# Reshaping a minibinder for Smc

Our target was the chromosome partition protein Smc from Candidatus Lokiarchaeota.

Target sequence: MPIVTHEDAIELAKLDVEVAHLFTKIAHKINSLGSQEKKLGEMYQSYGKDLQEYLRKLRDKSKQMDVLSREEHSGVESEDVADCKKKIHDVDDQIKMIEGFYDRLKDLSLQKKGLTKKMEEYSKLVVHNAKIRKQIVMLGLKIEKSKNKMVAAESISTDEDKMKDIDREFERSNKEIYKKWDQIMDERGEVNQCWSALKDSIDEFE

Starting binder: MRRLREFRRLIRRFRRRIRRSGGNSVYYKYYAYYVIVALLKLIDDIDDDDDDDEESLEEKNDLLDIVVDFFLEIMPL

Co-folded model of the target and the binder:
């Protein structure tokens, strides 16, 4: 049975605007973090390209050494050629893991960009909702004062019809807020799962 | 640096104080606002030391997730 005064309702609306602005700041920091993750992915991509060039050179050298070794040893593969072939296999595996890290980091950055767009939209919806709540309080006070001063019934009826319209707008605004909140919860879960899986993969690679 | 423990301690302190207050809606929002401001200031300090390595990115991800989780807990109240 909490009682909300008109003063408390106005103050809550003001606070919700300030809290919404903080949410936008949080969204901007998450988006910036996604950009940093994309940069890390690009560093992995560059390293992977360098390894691909190294691998190409290793394969060429391995073939040359193998031909020369077999001619000297009647077709027997030397220990040096076998070591080189093992290194080729290890480098190839590293390239595949690195390409996976790049792809996952890029997808994570995109997921965060989508999430932060929803967070900014939510913030705007909260600000709009707060404006409607202030209008409801002010019109309600106007109607109460008009009834106390015995103002013409036609004027009061007009204001009461306006209140019905604002109440409908308020209900639509509330539904939009809850829908966006649910979208943010879902997309946050997807981002967190993607990040956790990526983190585990990177820890195991190292 | 154990900033995750500091974030969790601030949030637990918030929850404790709200239980004691009896759930006054204006007081709840004021206190939530200041907690979020405090958390964001701590994150700003980390941004100044940003190295873009995996360990730094992990800490930022964990901290920002805690802040979003807290915000979503207090909204849509």
């Amino acid at each position: 049975m909490p009682i909300v005064t008109h003063e408390d309702a106005i103050e809550l609306a003001k606070l919700d605007v300030e809290v919404a602005h903080l949410f936008t700041k949080i969204a901007h920091k998450i988006n910036s973090l996604g950009s940093q993750e994309k940069k890390l992915g690009e560093m992995y991509q560059s390293y992977g390209k360098d390894l691909q060039e190294y691998l190409r050179k290793l394969r060429d050298k391995s073939k040359q050494m193998d031909v020369l070794s077999r001619e000297e040893h009647s077709g027997v593969e030397s220990e040096d050629v076998a070591d080189c072939k093992k290194k080729i296999h290890d480098v190839d595996d590293q390239i595949k893991m690195i390409e996976g890290f790049y792809d996952r980091l890029k997808d994570l950055s995109l997921q965060k960009k989508g999430l932060t767009k929803k967070m900014e939209e939510y913030s705007k919806l909260v600000v709009h909702n707060a404006k409607i709540r202030k209008q409801i309080v002010m019109l309600g006070l106007k109607i109460e004062k008009s009834k106390n001063k015995m103002v013409a019934a036609e004027s009061i009826s007009t204001d009461e019809d306006k209140m019905k319209d604002i109440d409908r707008e308020f209900e639509r605004s509330n539904k939009e807020i809850y829908k966006k909140w649910d979208q943010i919860m879902d997309e946050r879960g997807e981002v967190n799962q993607c990040w956790s899986a990526l983190k585990d993969s990177i820890d195991e690679f190292e | 640096m154990r900033r995750l423990r500091e974030f969790r301690r601030l949030i637990r302190r918030f929850r404790r104080r709200i239980r004691r207050s009896g759930g006054n809606s204006v007081y709840y929002k004021y206190y939530a606002y200041y907690v979020i401001v405090a958390l964001l200031k701590l994150i700003d300090d980390i941004d100044d030391d940003d190295d873009d390595d995996e360990e730094s990115l992990e800490e930022k991800n964990d901290l920002l997730d805690i802040v979003v989780d807290f915000f979503l807990e207090i909204m849509p109240l």

Every structure and outcome here was predicted by computer, and none was measured.

## 1. S25T/D65L/F71L

The first step, S25T/D65L/F71L, came out behind in the prediction, so the starting binder remained our working design. Thr25 still touched target Leu12. On the binder's third helix, however, Leu65 gave up aspartate's bonds to target Arg188 and Asn192, while Leu71 lost target Val19 and Tyr122 and picked up Ile26. Either loss could have mattered.

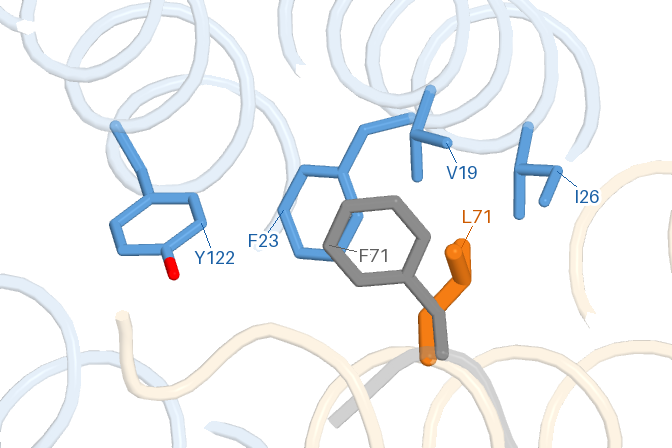
F71L beside target Val19, Phe23, Ile26 and Tyr122, with the old side chain gray, the new one orange and the target's residues blue. Each close-up shows one of several predicted models, with close polar atoms joined by dashes; the text goes by what most predictions agree on, which may be fewer bonds.

## 2. L40A/V68A

L40A/V68A also fell behind. Binder Leu40, on the second helix, had rested against target Ile26 and Lys29, and binder Val68 against target Arg188. The alanines only grazed the surface, so lost packing was the likely cost.

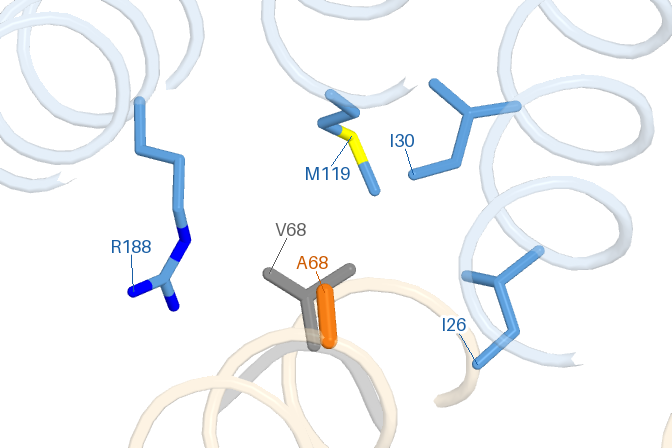
V68A with target Ile26, Ile30, Met119 and Arg188.

## 3. V26I/P76K

With V26I/P76K, the prediction hardly moved. Binder Ile26 kept target Leu12 and exchanged Asp8 for Glu11. In the binder's tail, Lys76 lost proline's contact with target Trp181, apparently a dispensable one.

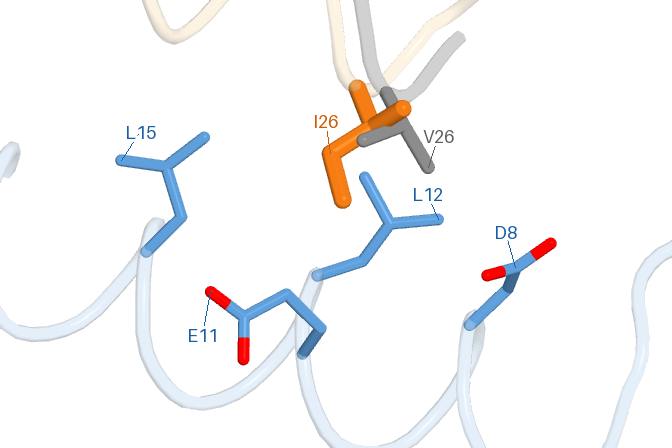
V26I with target Asp8, Glu11, Leu12 and Leu15.

## 4. V37A/L64F/D65S

V37A/L64F/D65S trailed the working design. Phe64 met the same target residues as leucine, but Ala37 scarcely reached target Leu22, and Ser65 lost the salt bridge to target Arg188. Both steps that removed binder Asp65 had now fallen behind, suggesting that its charge helped, though neither isolated it.

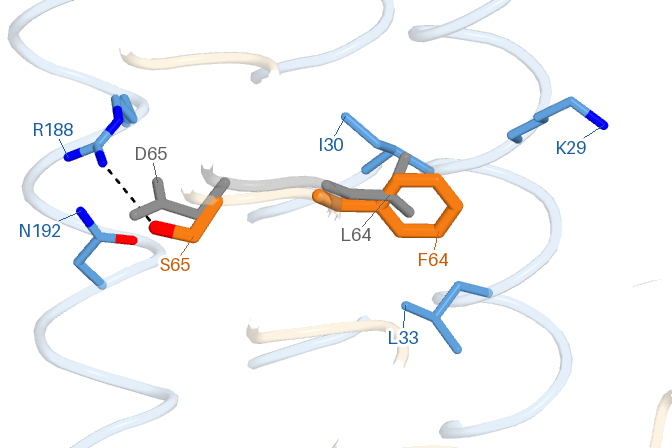
L64F/D65S with target Lys29, Ile30, Leu33, Arg188 and Asn192.

## 5. V68S

V68S alone came out about level. Serine lay against target Arg188 just as valine had. If we look back, this tolerance of a small side chain pointed to L40A as the likelier problem in step 2.

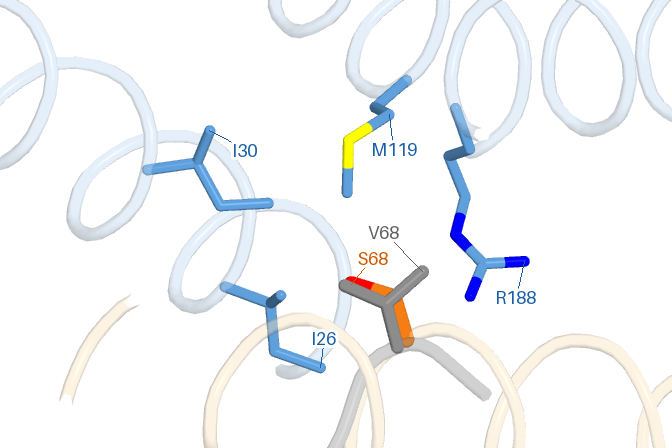
V68S with target Ile26, Ile30, Met119 and Arg188.

## 6. L72F

L72F came out ahead in the prediction and entered the working design. Near the end of the third helix, leucine had touched target Trp181 and Met185. Phenylalanine kept both and added Phe23, Tyr122 and Ile184. Here we could credit a single substitution, probably because the larger ring filled this aromatic, hydrophobic pocket more completely.

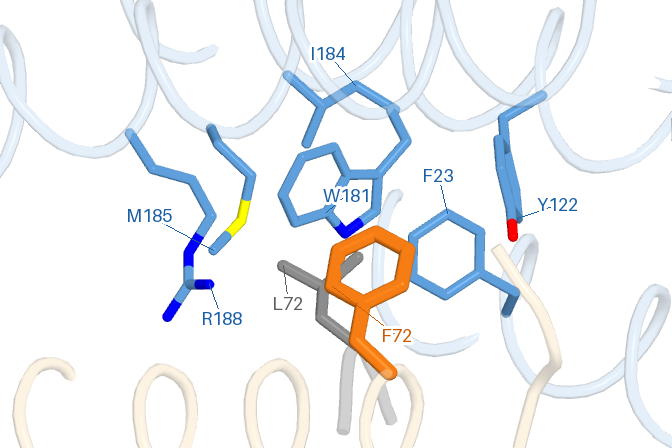
L72F among target Phe23, Tyr122, Trp181, Ile184 and Met185.

## 7. L57I/E58R

L57I/E58R made little difference and was not kept. Ile57 preserved leucine's contacts. Reversing the charge at binder position 58 traded a salt bridge with target Lys199 for one with Asp203, plausibly an even exchange.

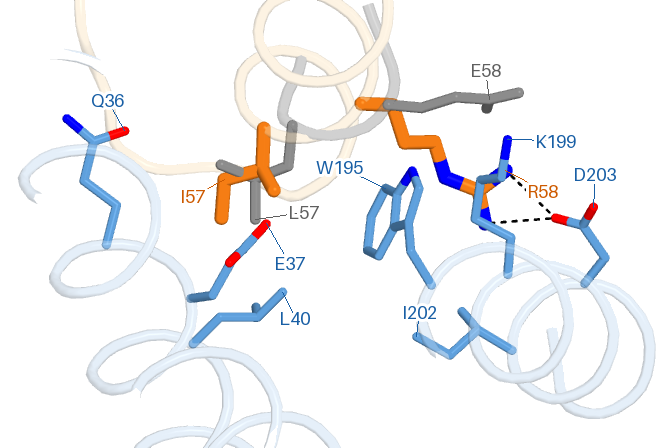
L57I/E58R with target Gln36, Leu40, Trp195, Lys199 and Asp203.

## 8. N61E/D69Y/L77F

The prediction put N61E/D69Y/L77F behind. Binder Asn61 had hydrogen-bonded to target Glu37 and Lys112; glutamate paired with the lysine but brought a like charge close to Glu37. Tyr69 lost a salt bridge to target Arg188, while Phe77 moved from target Trp181 to Val126 and Tyr178. Either change of charge might have been responsible.

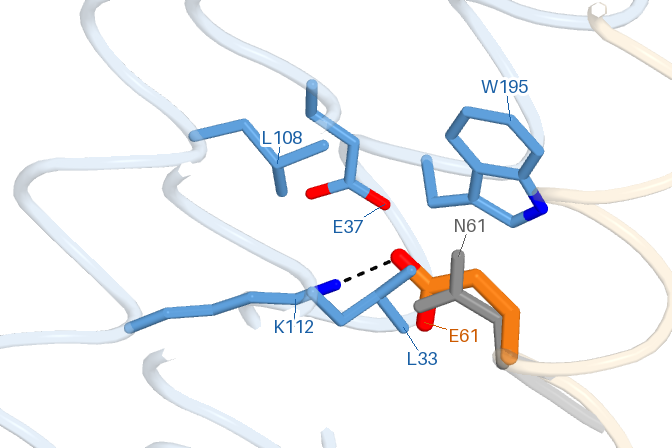
N61E with target Leu33, Glu37, Lys112 and Trp195.

## 9. Y30R/I43Y/E58R

Y30R/I43Y/E58R moved ahead, and all three substitutions were carried forward. On the second helix, Arg30 kept target Leu15 and added a salt bridge to Glu11, while Tyr43 settled against target Lys29, which isoleucine had only brushed. Arg58 bonded to target Asp203 and the backbone of Lys199. Since E58R had brought no gain in step 7, the other two were likelier contributors, though neither was tested alone.

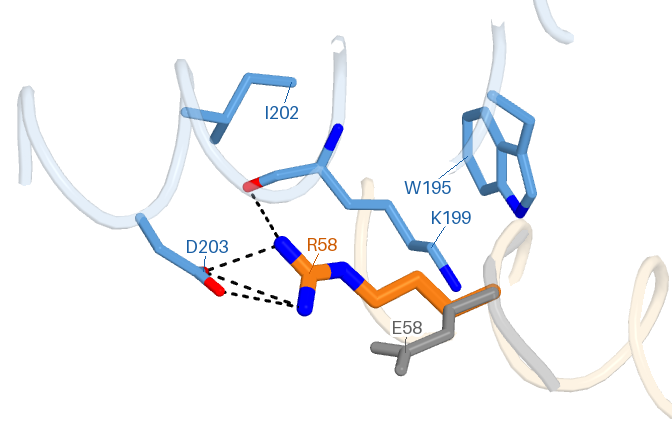
E58R with target Trp195, Lys199, Ile202 and Asp203.

## 10. E54R

E54R finished about even, leaving the working design unchanged. Binder Glu54 had sat near the like charge of target Asp203; arginine instead paired with Glu206 and still touched Ile202. That looked attractive, but binder Arg58 lost its backbone hydrogen bond and lay near the positive charge of target Lys199, perhaps cancelling the benefit.

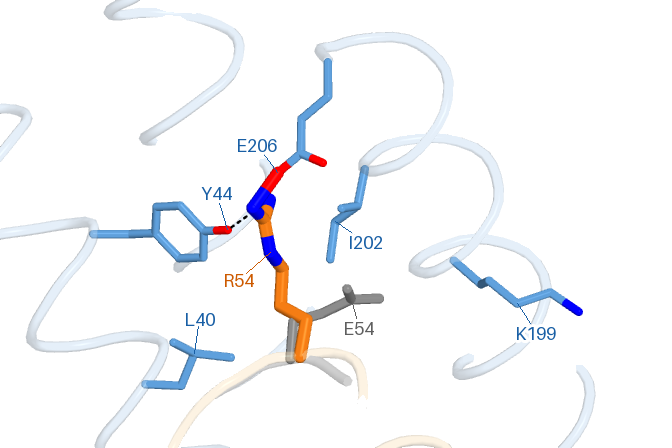
E54R with target Lys199, Ile202 and Glu206.

## 11. V26Y/E54I/L77I

V26Y/E54I/L77I was another near tie and was set aside. Tyr26 exchanged target Asp8 for Leu15, Ile54 added target Leu40 and Leu105, and Ile77 kept leucine's partners. Meanwhile binder Arg58 lost its polar bonds, so the extra hydrophobic contact may simply have offset that loss.

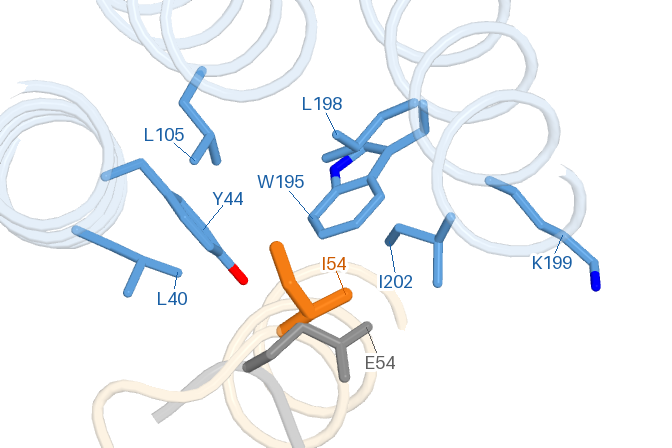
E54I with target Leu40, Tyr44, Leu105 and Ile202.

## 12. Y43F

Y43F left the prediction essentially unchanged, and tyrosine stayed. Phenylalanine still lay against target Lys29 and also reached Leu33, suggesting that the hydroxyl was not needed.

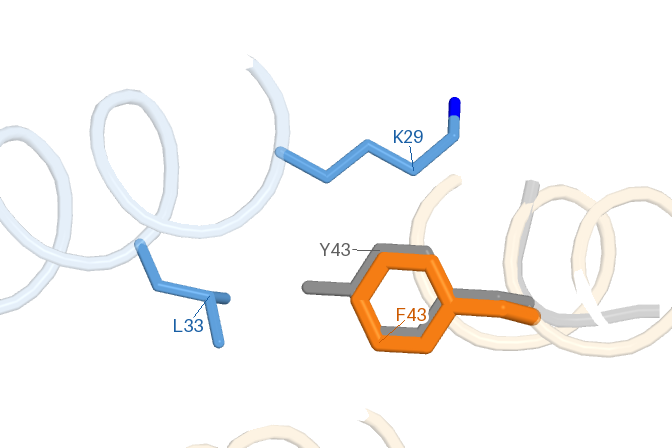
Y43F with target Lys29 and Leu33.

## 13. L57R/I74A

L57R/I74A came out behind. Binder Leu57 had covered target Gln36, Glu37 and Leu40, whereas arginine retained only Leu40. Ala74 gave up just a glancing contact with target Val19. Position 57 was therefore the stronger suspect, although binder Phe71 also lost target Tyr122.

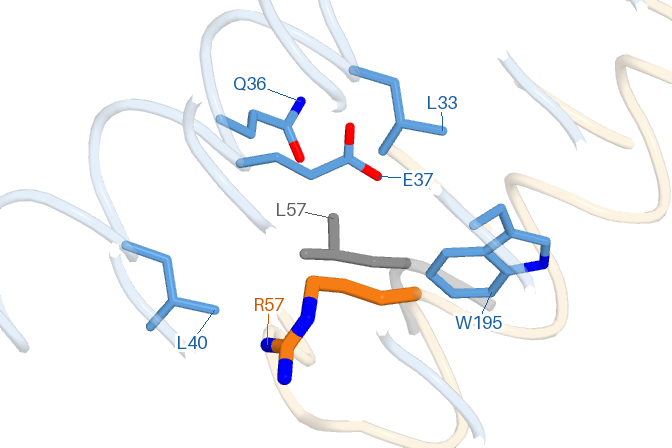
L57R with target Leu33, Gln36, Glu37 and Leu40.

## 14. R58V

R58V held roughly level and was not adopted. Valine stayed against target Trp195 and Lys199 without arginine's polar bonds, and binder Asp62 picked up a salt bridge to that lysine. Once again, the bridge to target Asp203 looked optional.

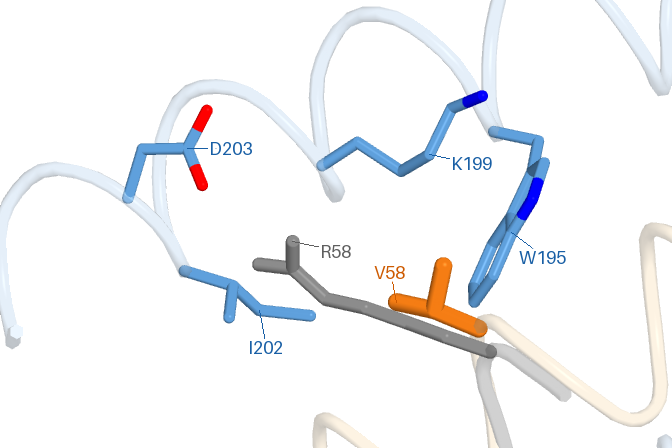
R58V with target Trp195, Lys199, Ile202 and Asp203.

## 15. N24Y/I36T/D52N

With N24Y/I36T/D52N, the design dropped behind. In the binder's loops, Tyr24 lost a faint contact with target Asp8, and Asn52 only skimmed target Gln36, where aspartate had rested. Thr36 still met target Leu22, but its polar side chain may have suited that hydrophobic partner less well.

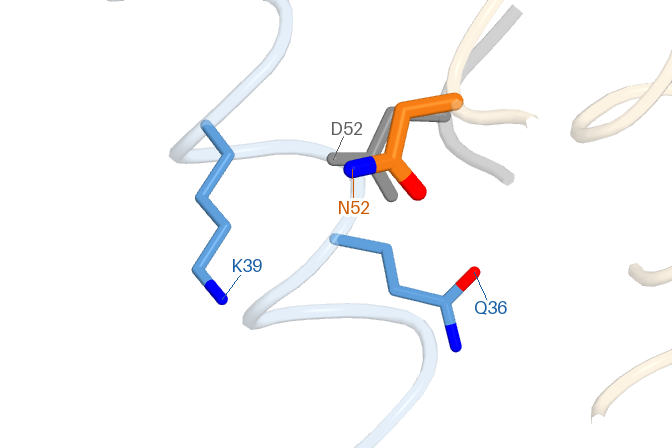
D52N with target Gln36 and Lys39.

## 16. N61R

N61R ended neither ahead nor behind, so asparagine remained. Arginine kept target Trp195 and replaced the hydrogen bonds to Glu37 and Lys112 with one to Asn192. This binder position apparently allowed more than one polar arrangement.

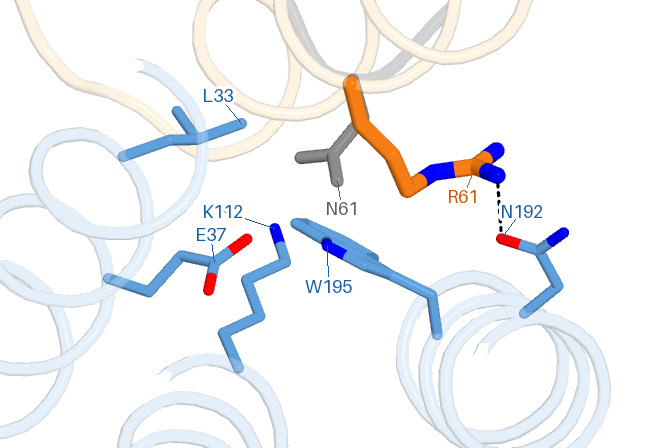
N61R with target Glu37, Lys112, Asn192 and Trp195.

## 17. L40A/K60V

L40A/K60V landed far behind in the prediction. Binder Ala40 lost target Ile26 and Lys29, and Val60 kept target Leu33 but could not hydrogen-bond to Gln36. As in step 2, binder Val37 also slipped off target Leu22. Removing the leucine may have loosened the second helix's fit, though K60V could have shared the blame.

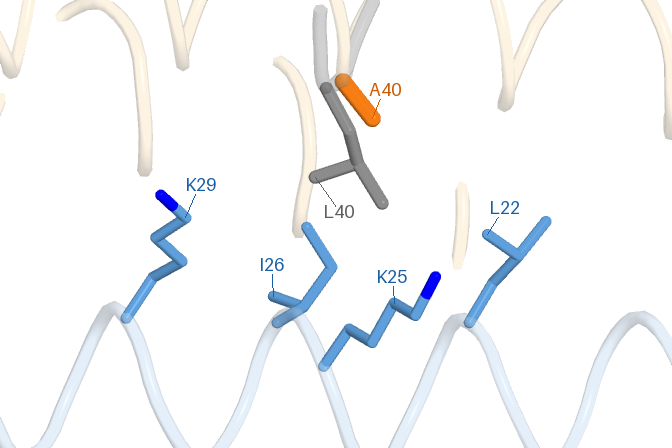
L40A with target Leu22, Lys25, Ile26 and Lys29.

## 18. N24D/I36L

N24D/I36L came out ahead and became the working design. Leu36 touched target Leu22 as isoleucine had, and binder Leu40 now reached it too. Asp24 sat near the like charge of target Asp8, which did not explain a gain. Snugger packing around Leu22 was the more plausible reason, but the substitutions were not separated.

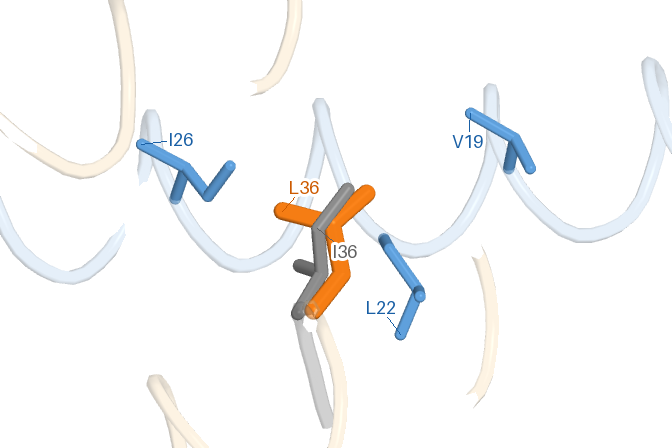
I36L with target Val19, Leu22 and Ile26.

## What the predictions favored

Step 18 gave us the best design overall. It carried N24D/Y30R/I36L/I43Y/E58R/L72F and came out far ahead of the start, with a confidently predicted interface.

Final binder: MRRLREFRRLIRRFRRRIRRSGGDSVYYKRYAYYVLVALLKLYDDIDDDDDDDEESLREKNDLLDIVVDFFFEIMPL

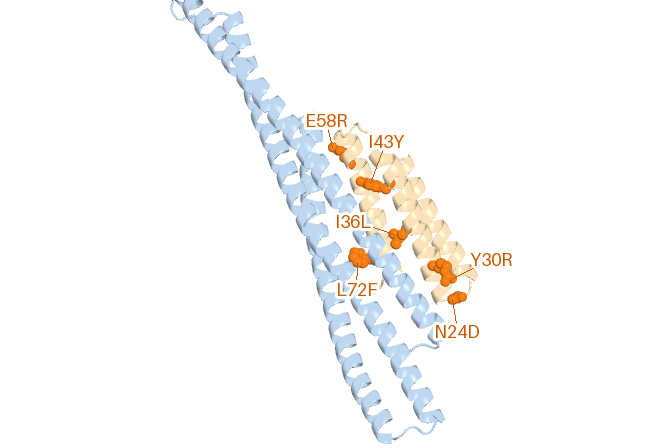
The final complex, with the target pale blue, the binder pale orange and side chains that differ from the start as orange spheres.

So what did this target want? Above all, the predictions favored well-filled hydrophobic contacts along two binder helices. The clearest case was Phe72, in the pocket around target Phe23, Tyr122 and Trp181. Evidence from combined substitutions also supported binder Phe71, leucines at 36 and 40 against target Leu22, Leu57, and an aromatic ring at 43 against target Lys29.

Around that core, they appeared to favor complementary polar groups: binder Asp65 and Asp69 at target Arg188, binder Arg30 near target Glu11, and binder Lys60 at target Gln36. Binder positions 26, 54, 58 and 68 were more forgiving, and a new salt bridge did not guarantee progress.

The changes to avoid, judging from the combinations that fell behind, were shrinking binder Leu40, making 36 or 57 polar, removing the acids facing target Arg188, and placing an acid at 61 beside target Glu37.